# Pairing a strand and a helix with a HIT family protein

An exposed β-strand edge poses a chemical problem: its backbone needs hydrogen-bond partners, while the greasy side chains nearby need cover from water. Here that surface belongs to a HIT family protein from Bacteria candidate phyla, and the binder is a 70-residue miniprotein. All structures and binding outcomes below are computed, not measured.

Target sequence: MLRRMNYDDFLKEQSASPCFFCGFPSEPFVDENEHCYVVLARAPYTADHLLVVPKDHVIFLNELSPAQLDAAMALITKWTAKLHETYPGLTLLLRDGLTGGELGKSVNHLHFHLIPKVAVTAIGNRDDREYFDNETFSLKTEEFKEKFKVEN

Starting binder: MDARAGRRRFYNENGNLRIVDLGGSIRITAEVIDGNEIIITIEKYPGSKVDTEELREALREIFRAAIRRR

Predicted starting complex, target first:
């Protein structure tokens, strides 16, 4: 695990800024379609942990239009197939609610976690994770795209 | 090859657990915890080929069911 700022410091910076996920496409990303995009997690549970994120600022699952849900499922499915070339099992996780507390959700913007490995059943403790700074995140994104042969 | 072990179909529609087996290629287990956390395990059988259209439809139905629960 790379050393970075701890999670509490990350949350303080997050609360002082606009919605992190609404900044698309200003940050490095892996893939996109009409309604959604794919990025690496900045605080991954495992290597190659992806997020699939609606471009619109939606918070709850029931706010997705059918077209937005279909777009998310298309990217999830595409990247499940690609990750299965390396990982036989994946965990798809959605926390449908507001940030804070026991949910472990850090941003009020719906995002689907696609996490390599099957045994990640207690995903919610953030104290053990380190977050990538911008330089490291950009480097990791490029490394991921080379590893999985993503088009620029 | 034959997907005998993979023929289980889901059933607990009013509960928090749903299992889908896609013809011996992928097994999906979906669980809703405390009404707001959806955890889906997606396991590819060795040597199988991922049918992305079947997988997409299965996942779509799981999330549509989660939306409709209320």
């Amino acid at each position: 695990m790379l050393r970075r700022m701890n999670y509490d410091d990350f949350l303080k910076e997050q609360s002082a800024s606009p919605c992190f996920f609404c900044g698309f496409p200003s940050e490095p990303f892996v893939d996109e379609n009409e309604h959604c995009y794919v990025v690496l997690a900045r605080a991954p549970y495992t290597a190659d942990h992806l997020l699939v994120v609606p471009k619109d600022h939606v918070i709850f699952l029931n706010e997705l239009s059918p077209a937005q849900l279909d777009a998310a499922m298309a990217l999830i499915t595409k990247w499940t197939a690609k990750l299965h070339e390396t990982y036989p099992g994946l965990t798809l996780l959605l926390r449908d609610g507001l940030t804070g507390g026991e949910l472990g959700k850090s941003v009020n913007h719906l995002h689907f976690h696609l996490i390599p490995k099957v045994a990640v059943t207690a995903i919610g403790n953030r104290d053990d994770r380190e977050y990538f700074d911008n330089e490291t995140f950009s480097l990791k994104t490029e490394e991921f795209k080379e590893k999985f042969k993503v088009e620029n | 090859m034959d997907a005998r072990a993979g023929r289980r179909r889901f059933y607990n529609e009013n509960g928090n657990l749903r299992i889908v087996d896609l013809g011996g290629s992928i097994r999906i287990t979906a669980e809703v915890i405390d009404g707001n956390e959806i955890i889906i395990t997606i396991e590819k059988y060795p040597g199988s080929k991922v049918d992305t259209e079947e997988l997409r439809e299965a996942l779509r139905e799981i999330f549509r069911a989660a939306i409709r629960r209320r």

The binder's fourth strand pairs with the target's backbone from P88 to D96, while its helix lies across target residues including L61, M73 and T77. Substitutions always refer to the binder. Each candidate is built on and compared with the reference, the best design so far.

## The paired strand and the helix beside it

Can you determine whether binding rises after N36E+I38V+L59A?

Prediction: No, it falls sharply. The strand keeps its backbone hydrogen bonds to target D96 and L94, but V38 loses isoleucine's packing on L94, and the helix's A59 no longer reaches target L92. Shrinking two hydrophobic side chains probably leaves gaps, though E36 may also contribute.

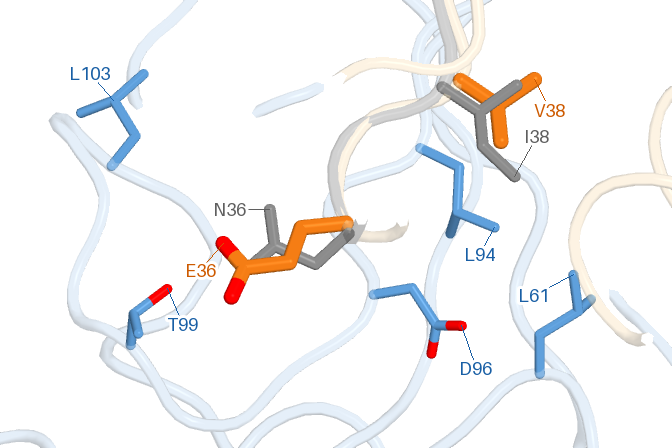
N36E and I38V near target L61, L94 and D96, with old side chains gray, new ones orange and target residues blue. Throughout, dashed lines are the polar contacts of just the one model drawn; the text goes by what most predictions agree on, which may be fewer bonds.

If we make E37D+R60Y+I67V, do we lose affinity?

Prediction: No, affinity is kept. On the strand, D37 retains the salt bridge to target R95 but leaves L93. On the helix, Y60 trades a salt bridge with target D70 for a hydrogen bond and packs against L69 and M73, while V67 still meets target L61 and N62. Gains and losses may cancel.

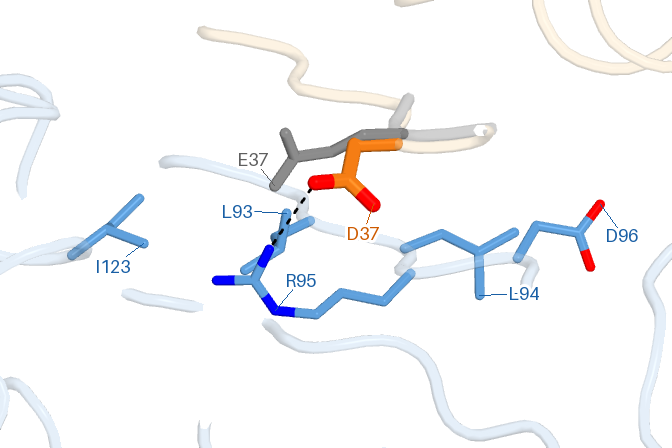
E37D beside target L93 and R95.

What happens to binding in the E37D+A66G variant?

Prediction: It likely goes down. D37 behaves as before, and G66 gives up alanine's faint contact with target L61. Since the previous candidate tolerates E37D, suspicion falls on glycine, which tends to destabilize helices.

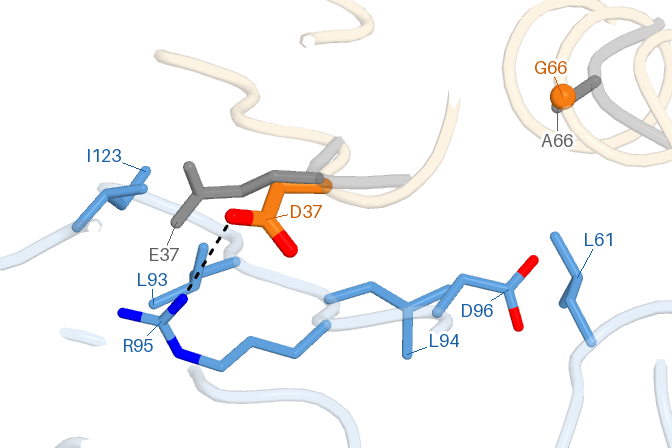
E37D and A66G with target L61, L93 and R95.

Is the N14D+N36T+R56A variant predicted to strengthen or weaken binding?

Prediction: Neither; it stays about the same. Loop position 14 makes no lasting contact either way. T36 keeps the backbone bond to target D96 and adds packing on L103. A56 sheds nearly all of arginine's contact with target M73, A74 and T77, suggesting that this long side chain is dispensable.

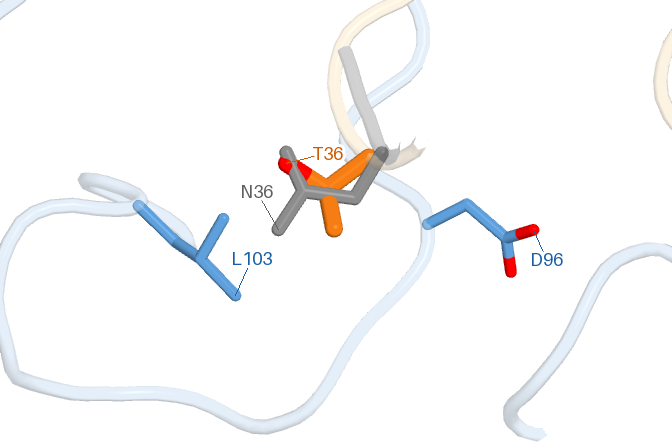
N36T beside target D96 and L103.

## The hydrophobic patch and its borders

Can you determine whether binding rises after E43V+F63W?

Prediction: No, it falls. V43 on the strand gains contact with target V118. On the helix, F63 nestles among target L61, L69, M73, L92, L94 and F112, whereas tryptophan keeps only M73, L94 and F112. The larger ring may fit this patch poorly.

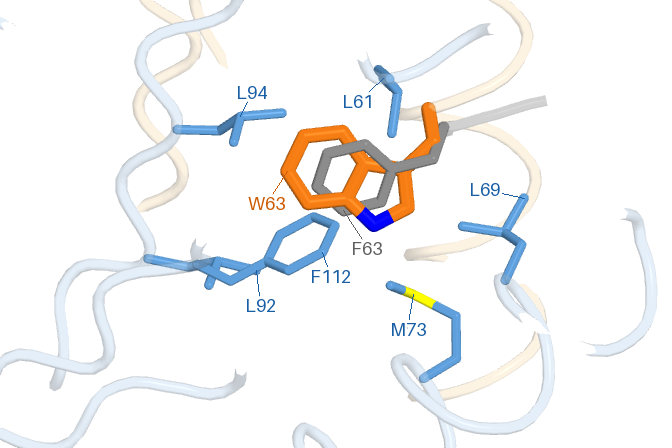
F63W among target L61, L69, M73, L92, L94 and F112.

If we make E37L+T52E, do we lose affinity?

Prediction: No, we gain it, and this candidate becomes the reference. L37 abandons the salt bridge with target R95 but still packs on L93, a natural partner for leucine. On the helix, E52 rests against target T77 and A81, which threonine only grazes. Either change could supply the gain.

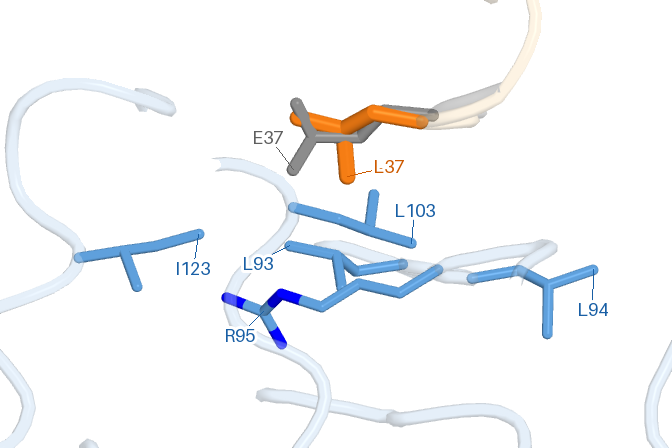
E37L near target L93, R95 and L103.

What happens to binding in the I42H+R60I+F63L variant?

Prediction: It likely goes down. H42 keeps the strand's contact with target T80 and adds a side-chain hydrogen bond to H84. I60 exchanges the salt bridge to target D70 for packing on M73. L63 loses target L92, L94 and F112, so an underfilled patch is a plausible cause.

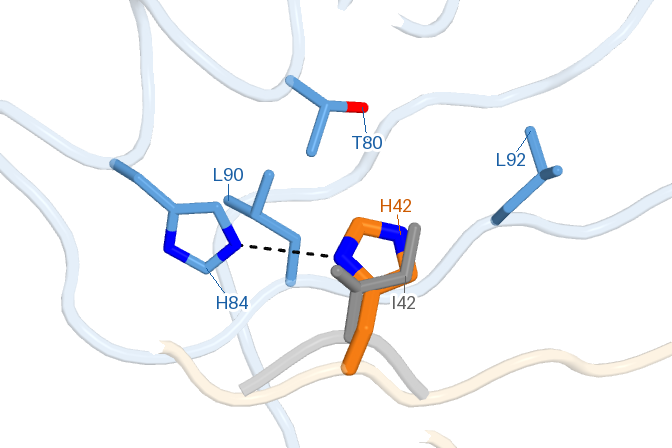
I42H with target T80, H84 and L90.

Is the I38K+R56K+F63Y variant predicted to strengthen or weaken binding?

Prediction: It weakens binding greatly. K56 preserves arginine's contacts, but K38 stops packing on target L94, and Y63 loses both L94 and L61. A charge and a hydroxyl are probably costly in such greasy surroundings. Binder D34 also ends up near the like-charged target E102.

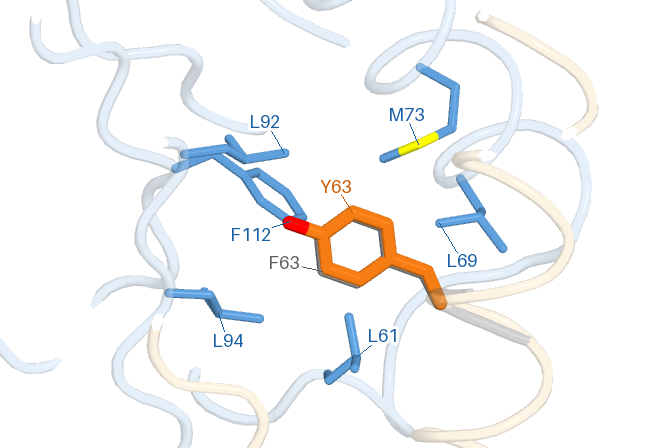
F63Y among target L61, M73, L92, L94 and F112.

## Around target H84 and the adjoining helix

Can you determine whether binding rises after K44F+L59M?

Prediction: No, it falls. At the strand's end, F44 keeps lysine's contacts with target H84 and P88 and spreads onto T80, G89 and L90. M59, however, only brushes target L92, where leucine packs. That loss may outweigh the added surface, or the ring itself may be unfavorable.

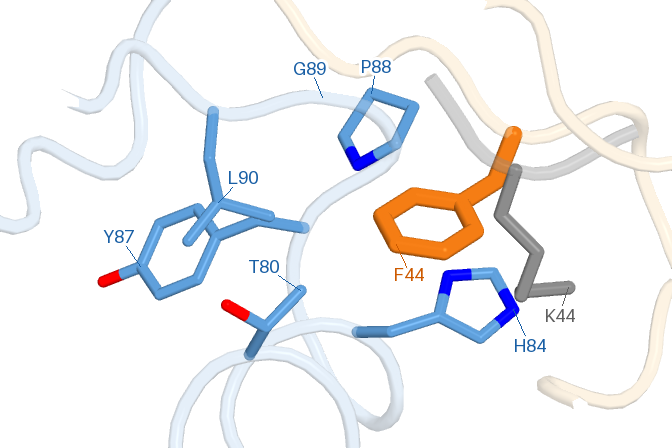
K44F near target T80, H84, P88 and L90.

If we make L37I+E43Q+R56Q, do we lose affinity?

Prediction: No, affinity is kept. I37 shifts from target L93 to L103 and I123, Q43 settles against target V118, and Q56 covers target M73, A74 and T77 as arginine does. Position 56 seems not to need a charge.

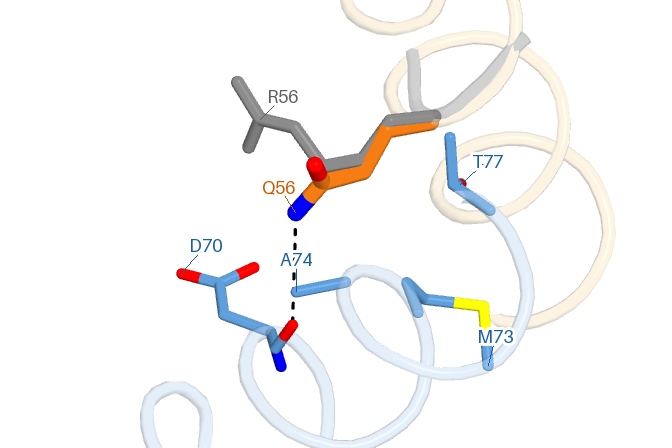
R56Q facing target M73, A74 and T77.

What happens to binding in the E43D+K44R+R60L variant?

Prediction: It likely stays put. D43 forms a salt bridge with target K117, and R44 adds a hydrogen bond to the backbone of target H84. L60 trades the salt bridge to target D70 for packing on L69 and M73. Exposed polar pairs compete with water, which may limit their value.

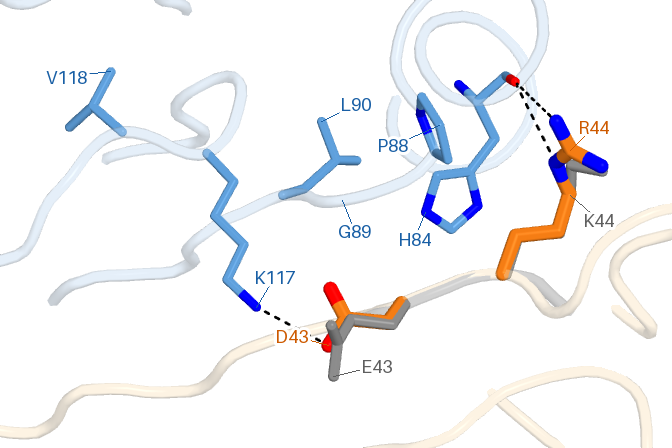
E43D and K44R near target H84, P88 and K117.

Is the I40F+E52L variant predicted to strengthen or weaken binding?

Prediction: It weakens binding substantially. F40, mid-strand, still pairs with and packs on target L92, while L52 keeps target T77 but loses A81. Binder I42, V50 and L59 also lose packing, hinting that the bulky ring disturbs its neighbors, although its effect is not isolated.

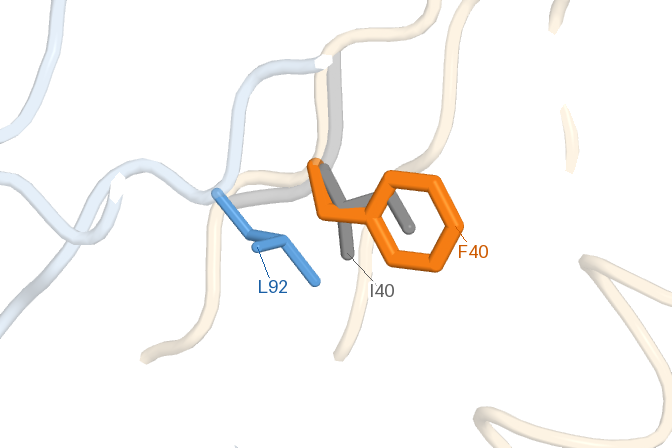
I40F against target L92.

Can you determine whether binding rises after S48A+V50T+R56K?

Prediction: Yes, it rises, making this the new reference. Loop position 48 stays clear of the target, and K56 touches target M73 and T77 only lightly. T50, also in the loop, keeps valine's packing on target A81 and adds a hydrogen bond to H84. That bond is an appealing explanation, but the three substitutions share the credit.

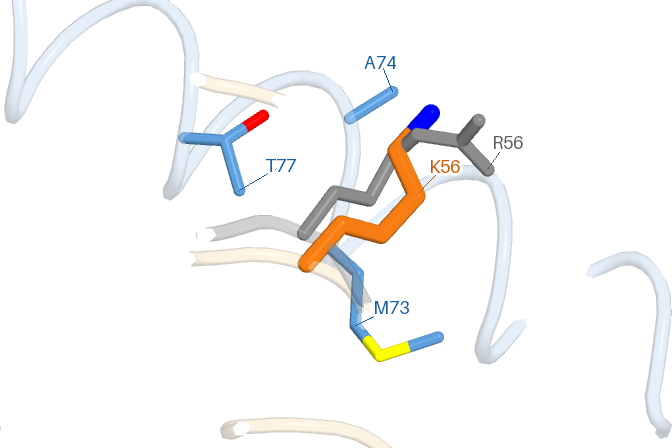
R56K near target M73, A74 and T77.

## Along the strand and under the helix

If we make E43D+R60L, do we lose affinity?

Prediction: No, affinity is kept. D43 again pairs with target K117, and L60 lies on target L69 and M73. Binder K56 takes over the salt bridge to target D70, possibly compensating for the missing arginine.

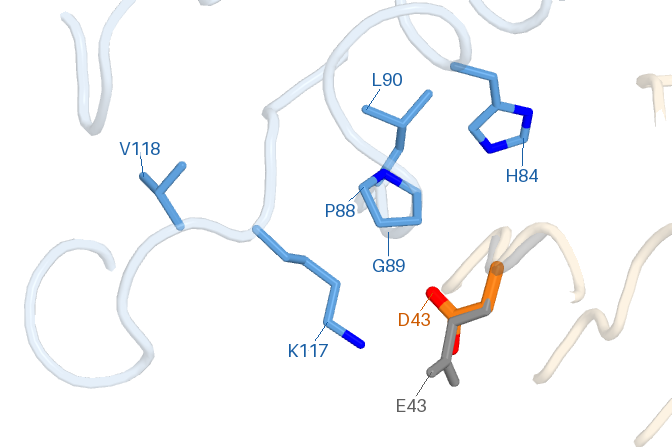
E43D near target K117 and V118.

What happens to binding in the L55D+L59I variant?

Prediction: It likely drops steeply. L55 packs on target T77 and T80, whereas aspartate makes no stable contact. I59 merely skims target I76 and L92, both packing partners of leucine. A charge on the helix's inner face and a differently branched side chain probably loosen the fit.

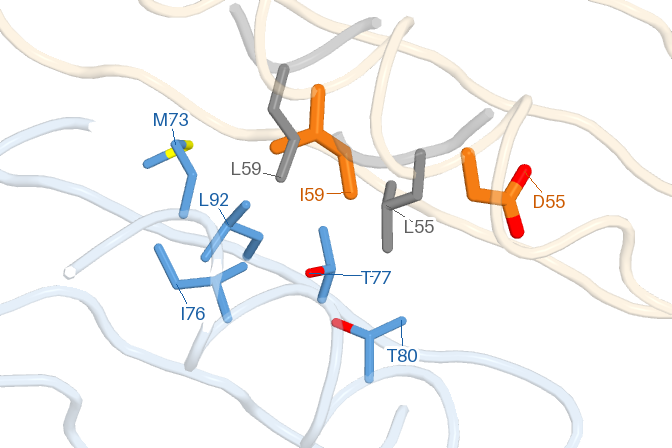
L55D and L59I facing target I76, T77, T80 and L92.

Is the N36Y+K44H variant predicted to strengthen or weaken binding?

Prediction: It weakens binding severely. At opposite ends of the strand, Y36 keeps its contacts with target D96 and L103, and H44 keeps target P88 and H84, even adding a hydrogen bond to the latter. A few contacts slip elsewhere, including binder I42's backbone bond to H84, but these hardly explain so large a drop.

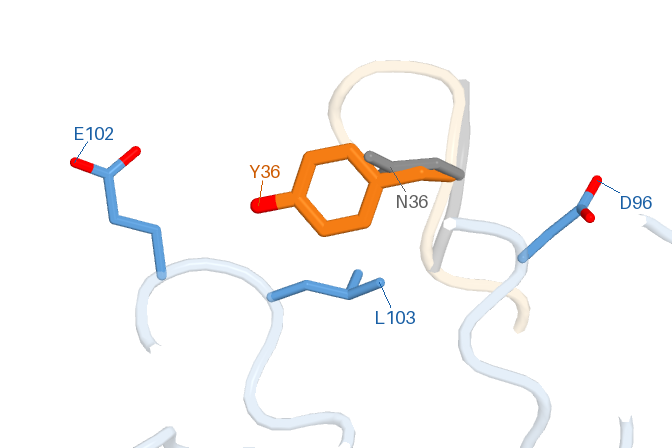
N36Y near target D96, E102 and L103.

Can you determine whether binding rises after I38V+L59M?

Prediction: No, it falls. V38 still pairs with and packs on target L94, but M59 loses target I76 and only grazes L92. Every replacement for L59 weakens that contact and accompanies poorer predicted binding, though none is tested alone.

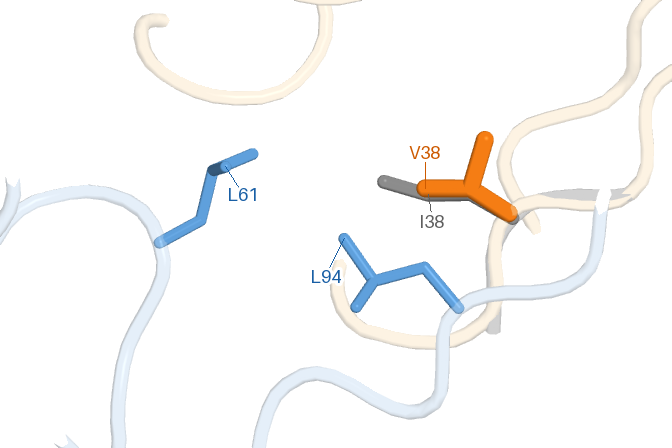
I38V beside target L61 and L94.

## What the target asks of a binder

The best design overall carries E37L+T52E and S48A+V50T+R56K. It is predicted to bind better than the starting design, with a confidently modelled interface.

Its sequence: MDARAGRRRFYNENGNLRIVDLGGSIRITAEVIDGNLIIITIEKYPGAKTDEEELKEALREIFRAAIRRR

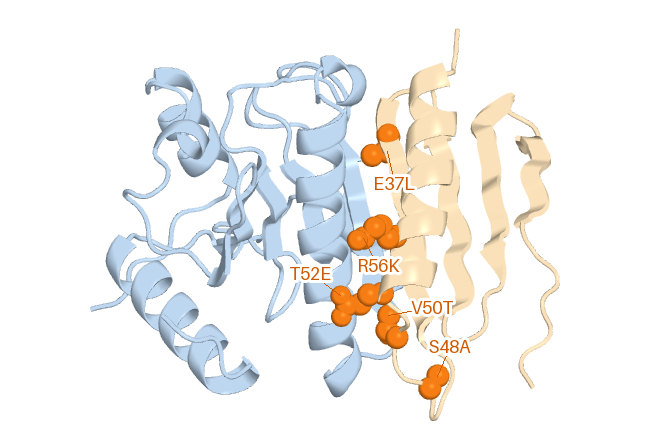
The whole complex, with the target pale blue, the binder pale orange and side chains that differ from the start as orange spheres.

The predictions favor a strand whose positions 36, 38, 40, 42 and 44 pair with the target's backbone at D96, L94, L92, L90 and P88. Beside it, they favor closely fitted hydrophobic side chains: isoleucine at binder 38, 40 and 42, leucine at 55 and 59, and phenylalanine at 63. Together these cover target L94, L92, F112 and the neighboring helices.

At the borders, the favored combination is leucine or isoleucine at binder 37, threonine at 50 for target A81 and H84, and glutamate at 52 against target T77 and A81. Binder positions 43, 56 and 60 accept varied side chains, and extra salt bridges bring no clear predicted gain.

Because substitutions come in groups, the cautions are inferences. The predictions argue against charges at binder 38 or 55, reshaping 59 or 63, rings at 36, 40, 42 or 44, and glycine at 66.